Engineer: The site on Bacillus carbon monoxide dehydrogenase combines exposed strands with a neighbouring helix, so a binder faces backbone hydrogen-bonding groups, nonpolar patches and charges together. How can a 73-residue minibinder satisfy them all?

The target is MAKGTNLMELQVPLDHTWNFISDINNWAPLITGYVAHKIIDDRHSTWRLHGDLGVVKRYINLNVKITEWQEHDKISFTIASPTNKLVGSGFFHAKAIDSSKTRITSELELKATGKGAFIFNGAMKPFVPKMTRRLTEAIANNLVGNYR

The starting binder is MRELEEFSAEVKNGILHISLRYKDRTAPETFVTSQSDEEEVLENFPFFFPDALRFDEENREKLKEVIREWKSQ

Predicted starting complex, target first:
């Protein structure tokens, strides 16, 4: 099992931050290994990523379901590969520090099962935190760059 | 093969957006990719491509033209 948690504070108001995060198309291409995604409806999407975990390199297909949507607050989701051999969950949480500053907290947890899962989970343990941090930093850079 | 009511493809900030709607649906399907290789977009994503785009040569040619224009700039 691999888990990443990241926190970042931005000099950008909550409403602006939320408008960026709430539209998946704004940040999906910033995900490490992103290849493509398809929006099915307001709660469901499918994704294809190229995972480069050192000794493990392969395309990964994921079904994503939004399980909680609290406007200007939190988006929670679950993840599953088509065979359910890779599953996970996570959230984005945006909170105003004051009228000009927003705190973003993000979390992602992934777990593989089945044959070879021990090796794959071991490779994911350092990768998931790094990917989570990289995504949060990329989001921050885009928000600050566009806000001016 | 289902009939399309609407089809569009465009590049936004270096990212390819494809939107299409079947006649028997009220909501469009949106596909977004960082891939710019025409072959990879058309052939390597069977998980994503709607039947109309995969099998309809006219729509495939529209997509090819959008990609070509993007690559020329």
């Amino acid at each position: 099992m691999a888990k990443g948690t990241n926190l970042m504070e931005l000099q950008v108001p909550l409403d602006h931050t939320w408008n960026f995060i709430s539209d998946i198309n704004n940040w999906a291409p910033l995900i490490t290994g992103y290849v493509a995604h398809k929006i099915i409806d307001d709660r469901h999407s499918t994704w294809r990523l190229h995972g480069d975990l050192g000794v493990v390199k392969r395309y990964i297909n994921l079904n994503v379901k939004i399980t909680e949507w609290q406007e200007h607050d939190k988006i929670s989701f679950t993840i599953a590969s088509p065979t359910n051999k890779l599953v996970g969950s996570g959230f984005f949480h945006a909170k105003a520090i004051d009228s000009s500053k927003t705190r973003i907290t993000s979390e992602l947890e992934l777990k593989a099962t089945g044959k070879g899962a021990f090796i794959f989970n071991g490779a994911m343990k350092p990768f998931v935190p790094k990917m989570t941090r990289r995504l949060t930093e990329a989001i921050a850079n885009n928000l600050v760059g566009n806000y001016r | 093969m289902r009939e399309l009511e609407e089809f569009s493809a465009e590049v936004k900030n270096g990212i390819l957006h494809i939107s299409l709607r079947y006649k028997d649906r009220t909501a469009p399907e949106t596909f977004v990719t960082s891939q710019s290789d025409e072959e990879e977009v058309l052939e390597n994503f069977p998980f994503f491509f709607p039947d109309a785009l995969r099998f309809d040569e006219e729509n495939r040619e529209k997509l090819k033209e959008v990609i070509r224009e993007w690559k020329s700039q």

Analyst: It begins with its third strand paired against target V35 to I39, and a helix resting alongside. All structures and binding effects here are model predictions, with no experiment behind them. Each mutant of the binder is built on, and compared with, the reference, our best design so far.

Engineer: Take V32E with S34L. V32 hydrogen-bonds to target Y34 and H37 and lies against H37; S34 bonds to target Y34 and V35.

Analyst: The mutant scores far below the reference, with no reliable binding pose. A charge within the strand pairing or extra bulk at its end could be responsible.

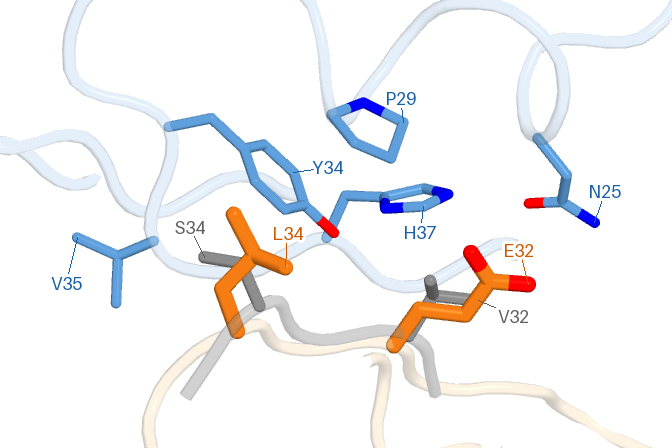
Binder V32E and S34L near target Y34, V35 and H37, with old side chains gray, new ones orange and target residues blue. Here and below, any dashes link polar atoms that lie close in one sampled model; some don't hold up in repeat predictions, and the text doesn't count them.

Engineer: What about E29R? E29 forms a salt bridge with target K38.

Analyst: The predicted effect is strongly negative, and the binder's placement becomes uncertain. Arginine probably replaces attraction to the lysine with repulsion.

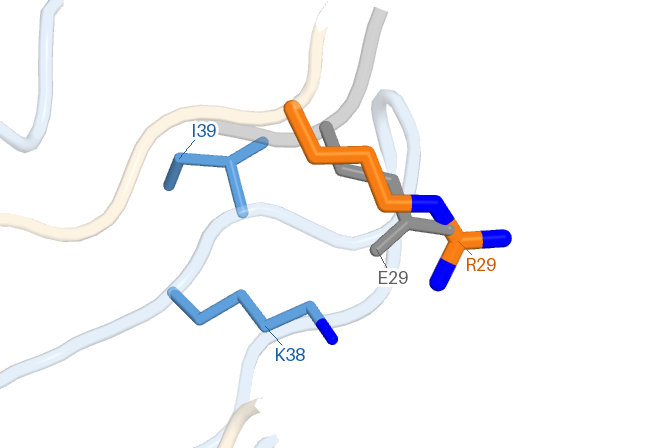
E29R beside target K38 and I39.

Engineer: And H17F? This second-strand histidine has no stable target contact.

Analyst: The modelled interface improves, so H17F enters the reference. F17 rests against N25 in the target helix, plausibly extending the interface with its nonpolar ring.

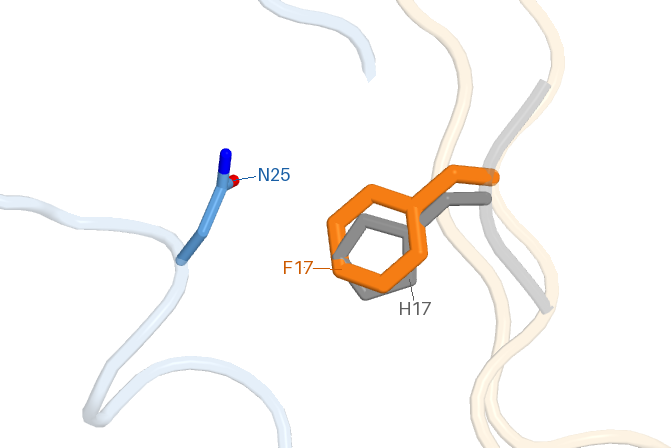
H17F beside target N25.

Engineer: Consider S34T. The loop serine touches target Y34 and shares a backbone hydrogen bond with target V35.

Analyst: It comes out ahead in the prediction and is kept. T34 still touches target Y34 but loses the backbone bond, so the contacts don't explain the gain. Its branched side chain may steady the loop.

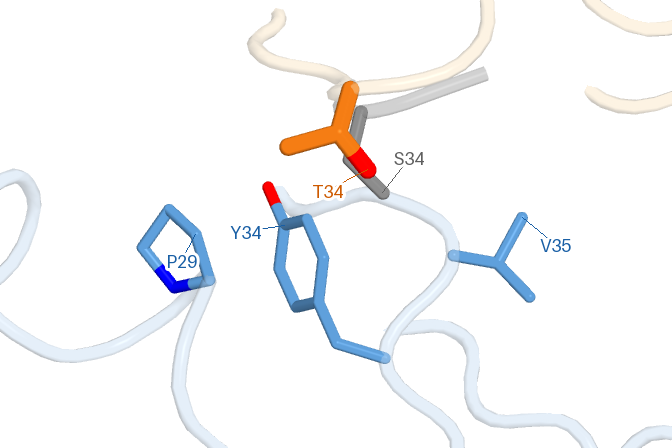
S34T with target P29, Y34 and V35.

Engineer: How does F48M fare? This helix phenylalanine nestles among target A36, H37, K38, T46, W47 and R48, and hydrogen-bonds to K38 through backbone.

Analyst: The modelled interface deteriorates sharply, leaving no dependable pose. Methionine is hydrophobic too, but a flexible chain presumably cannot fill this patch as a flat ring does.

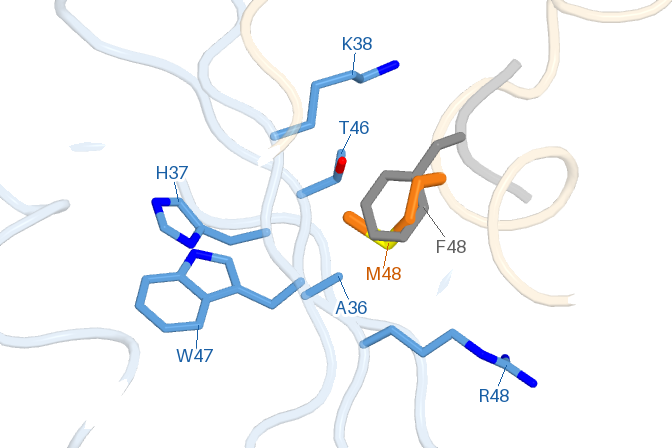
F48M amid target A36 to K38 and T46 to R48.

Engineer: Take F17V with F47L. F17 now only grazes target N25, while F47 lies against target T46 and N61.

Analyst: The pair scores below the reference. V17 loses contact, L47 meets target R48 instead, and binder E29 stops packing against target K38. Either smaller side chain may cover too little surface.

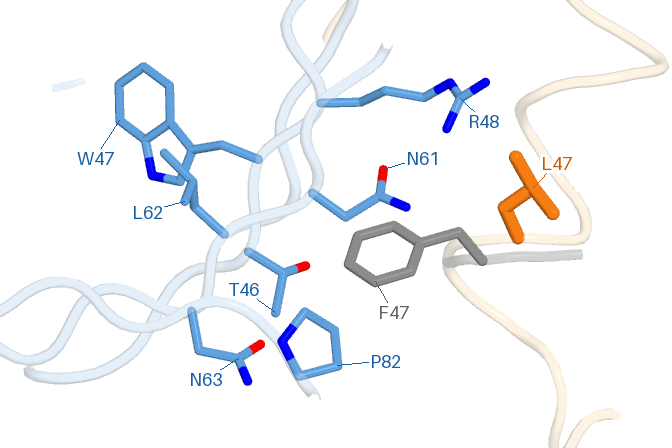
F47L near target T46, R48 and N61.

Engineer: What of E29T with N44H? E29 has its salt bridge to target K38, and N44 hydrogen-bonds to target R48.

Analyst: This mutant comes out behind in the prediction. T29 touches K38 without the bridge, while H44 keeps its bond and adds packing against target V35, R48 and Y59. Shortening residue 29 may outweigh that, though histidine could itself be unfavorable.

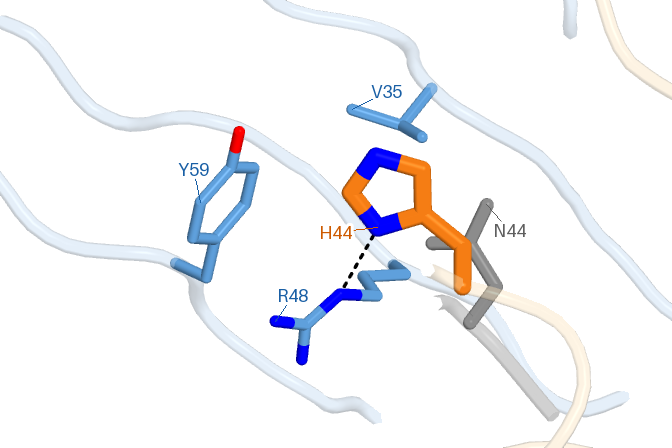
N44H with target V35, R48 and Y59.

Engineer: And T34E with F47Y? T34 touches target Y34; F47 touches target T46 and N61.

Analyst: The predicted effect is heavily negative, and no convincing pose emerges. Both mutations add polar groups that may be costly to bury, but their effects can't be separated.

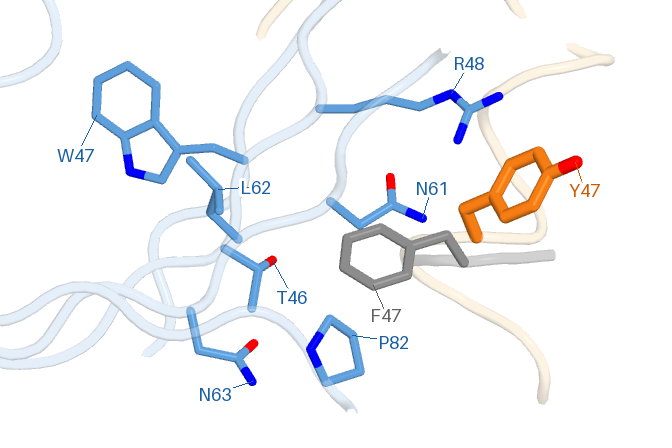
F47Y near target T46, R48 and N61.

Engineer: Consider E29D with T30S. E29 pairs with target K38, and T30 bonds backbone to backbone with target I39.

Analyst: It scores far below the reference, without a trustworthy pose. Aspartate keeps the charge but may lack the reach, and serine favors strands less than threonine does. Either could loosen this end of the pairing.

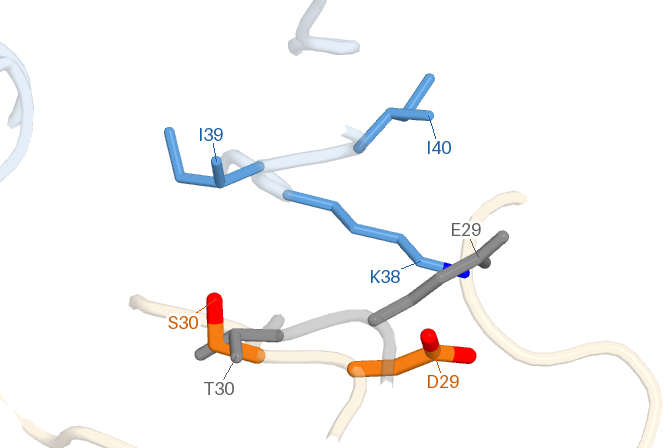
E29D and T30S beside target K38, I39 and I40.

Engineer: What does F55Y do? F55 sits in a loop, with no lasting target contact.

Analyst: The modelled interface deteriorates. Y55 makes no contact either, yet binder E29 loses its packing against target K38. The hydroxyl may disturb the binder's own fold.

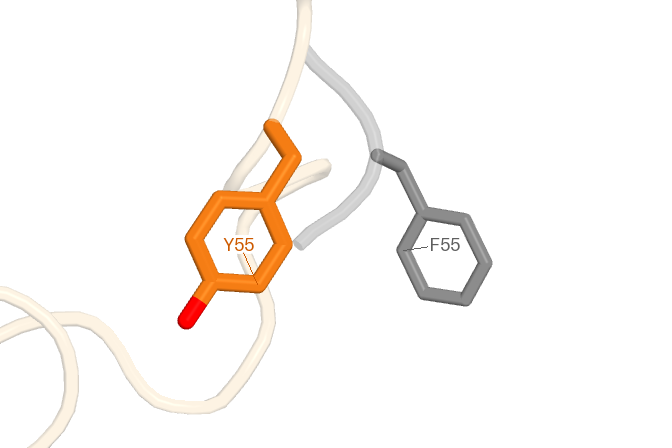
F55Y, with the old binder laid onto the new pose and no target residue close enough to draw.

Engineer: And L4I with S36K? Neither loop residue consistently touches the target.

Analyst: The predicted effect is positive, and both are carried forward. Neither new side chain engages the target, so contacts offer no explanation.

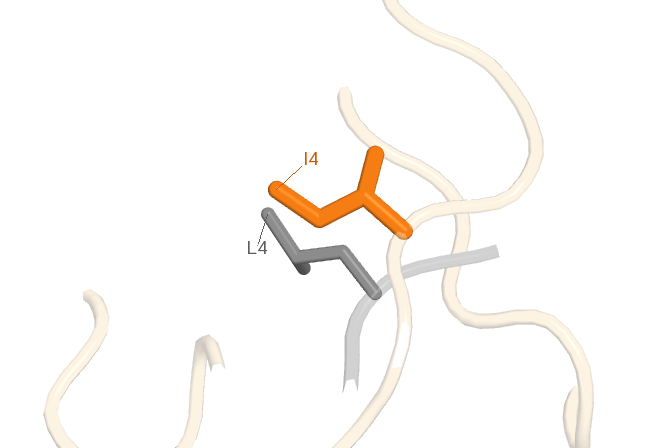
L4I, with no target residue close enough to draw.

Engineer: Take I18V in the second strand with L42F in the helix. Neither position holds a target contact.

Analyst: The pair scores above the reference and joins it. Both remain off the interface, but binder E29 gains target I40, N44 gains target V35, and T34 shifts from target Y34 to P29. Binder I15 and Q35 lose their packing. Internal repacking may adjust how the binder sits.

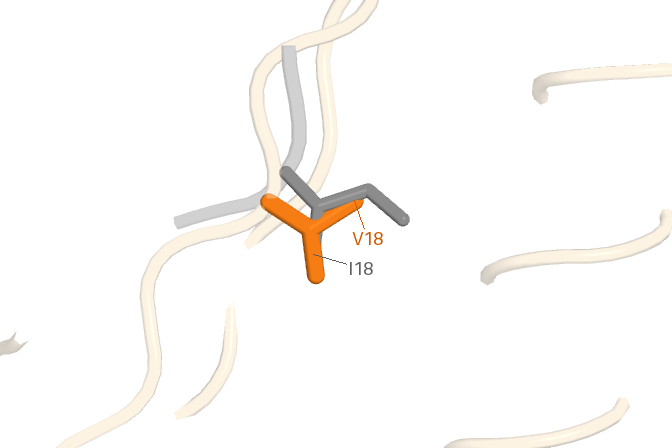
I18V, with no target residue near enough to show.

Engineer: How about E29Q with F47W? E29 touches target I40 and bridges to target K38; F47 now rests only on target N61.

Analyst: The prediction is about level, so the reference stays. Q29 keeps its packing and hydrogen-bonds to K38, while W47 spans target T46, R48 and N61. A long neutral partner may suffice for the lysine, or tryptophan may offset a loss.

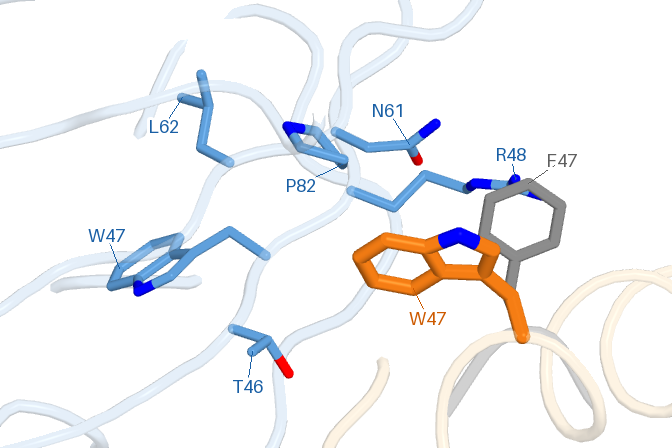
F47W with target T46, R48 and N61.

Engineer: And F17Y with P28A? F17 lies against target N25, and P28 just brushes target I40.

Analyst: The mutant comes out behind in the prediction. Both contacts persist and binder T34 regains target Y34, so the cause is unclear. The hydroxyl may fit poorly, or the loop may miss proline's rigidity.

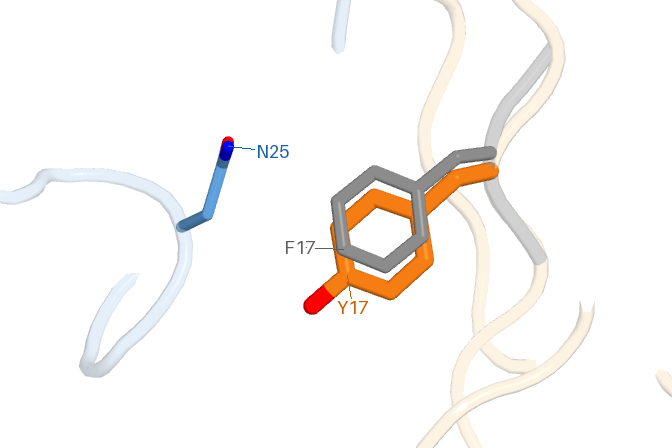
F17Y beside target N25.

Engineer: Consider F17W with F48Y. F17 meets target N25, and F48 occupies the patch around target H37 and W47.

Analyst: The modelled interface deteriorates severely, and no pose is credible. Tyrosine's hydroxyl may find no room in that patch, though the bulkier W17 could also be responsible.

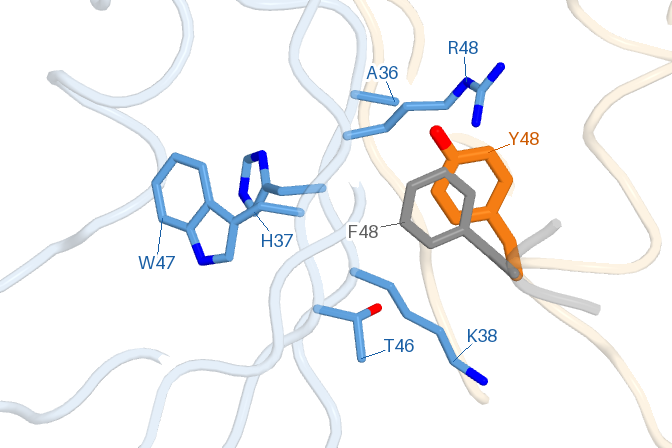
F48Y amid target A36 to K38 and T46 to R48.

Engineer: What about N44T with F48V? N44 touches target V35 and bonds to target R48; F48 covers its usual patch.

Analyst: It scores far below the reference. T44 loses the hydrogen bond and only skims both partners. V48 loses target T46, W47 and the bond to K38. Both side chains seem too short.

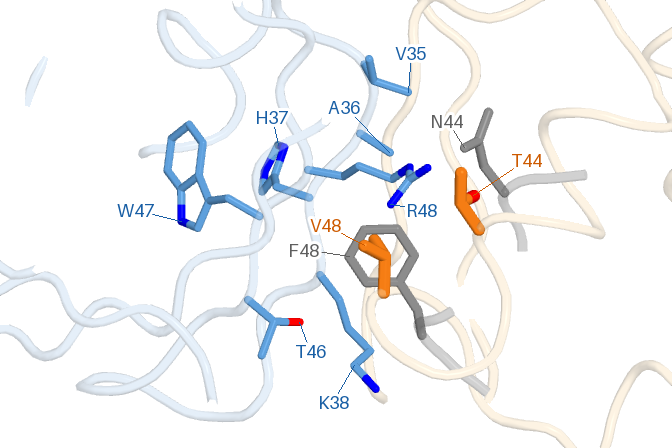
N44T and F48V near target V35, K38, W47 and R48.

Engineer: Take F31Y with Q35E. F31 rests on target A36, and Q35 grazes target V35.

Analyst: The predicted effect is negative. Y31 keeps A36, E35 has no stable contact, and binder N44 slips off target V35. Added polarity near these nonpolar residues may be unfavorable.

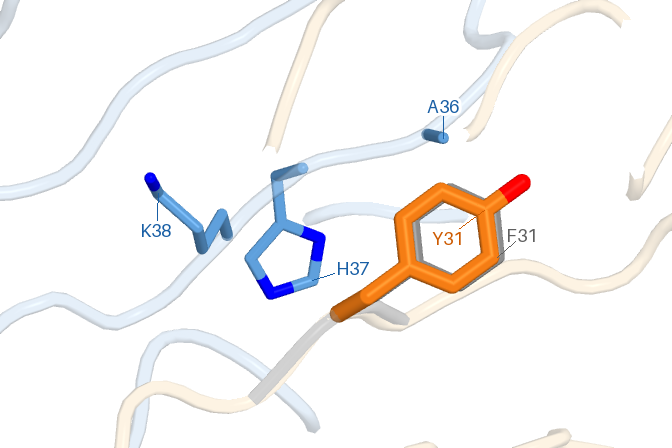
F31Y beside target A36, H37 and K38.

Engineer: And F48I? F48 spans target A36 to K38 and T46 to R48.

Analyst: It comes out far behind in the prediction. I48 keeps most contacts, but both it and binder F31 lose target A36, and binder E29 loses target I40. As with methionine, hydrophobicity alone seems insufficient without the ring's shape.

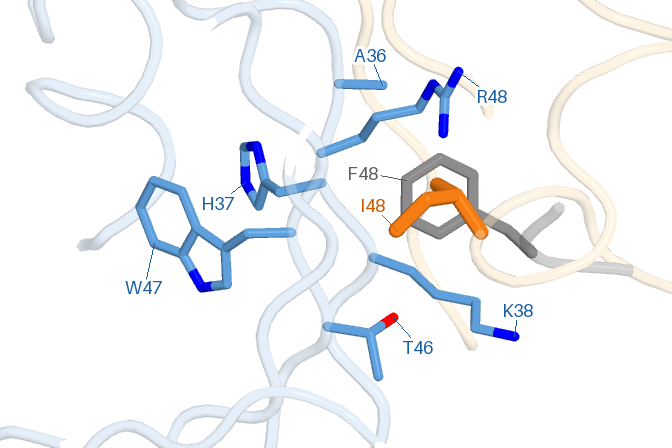
F48I amid target A36 to K38 and T46 to R48.

Engineer: Which design is best overall?

Analyst: The one carrying L4I, H17F, I18V, S34T, S36K and L42F. It scores far above the start, with a confidently predicted interface.

Its sequence is MREIEEFSAEVKNGILFVSLRYKDRTAPETFVTTQKDEEEVFENFPFFFPDALRFDEENREKLKEVIREWKSQ

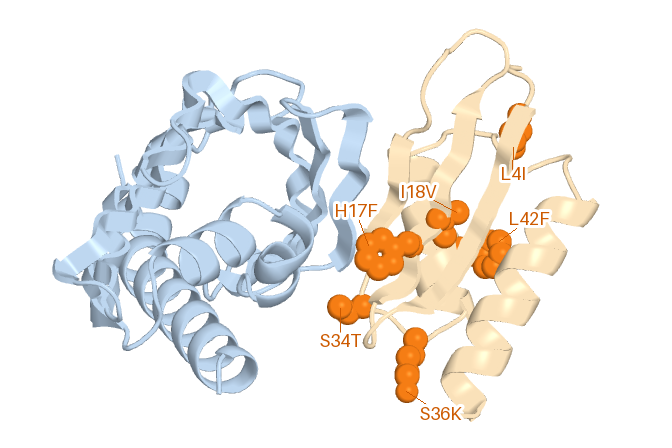
The final complex, with the target pale blue, the binder pale orange and side chains that differ from the start as orange spheres.

Engineer: So what does this target want from a binder?

Analyst: The predictions favor a binder strand, T30 to T33, hydrogen-bonded along target Y34 to I39, with F31 over target A36. Beside it, they favor phenylalanine at binder position 48, covering target A36 to K38 and T46 to R48. Binder position 29 suits a long side chain that can bond to target K38: glutamate, or possibly glutamine.

Around these, the predictions favor binder F17 against target N25, threonine at 34, N44 bonded to target R48, and phenylalanine or perhaps tryptophan at 47 against target N61. Positions away from the interface matter too.

They disfavor a positive charge facing target K38, aliphatic replacements for binder F48, and tyrosine at binder position 55. Shorter residues at 29, glutamate at 32 or 34, and tyrosine in place of the interface phenylalanines also look unfavorable, though that evidence comes only from paired mutations.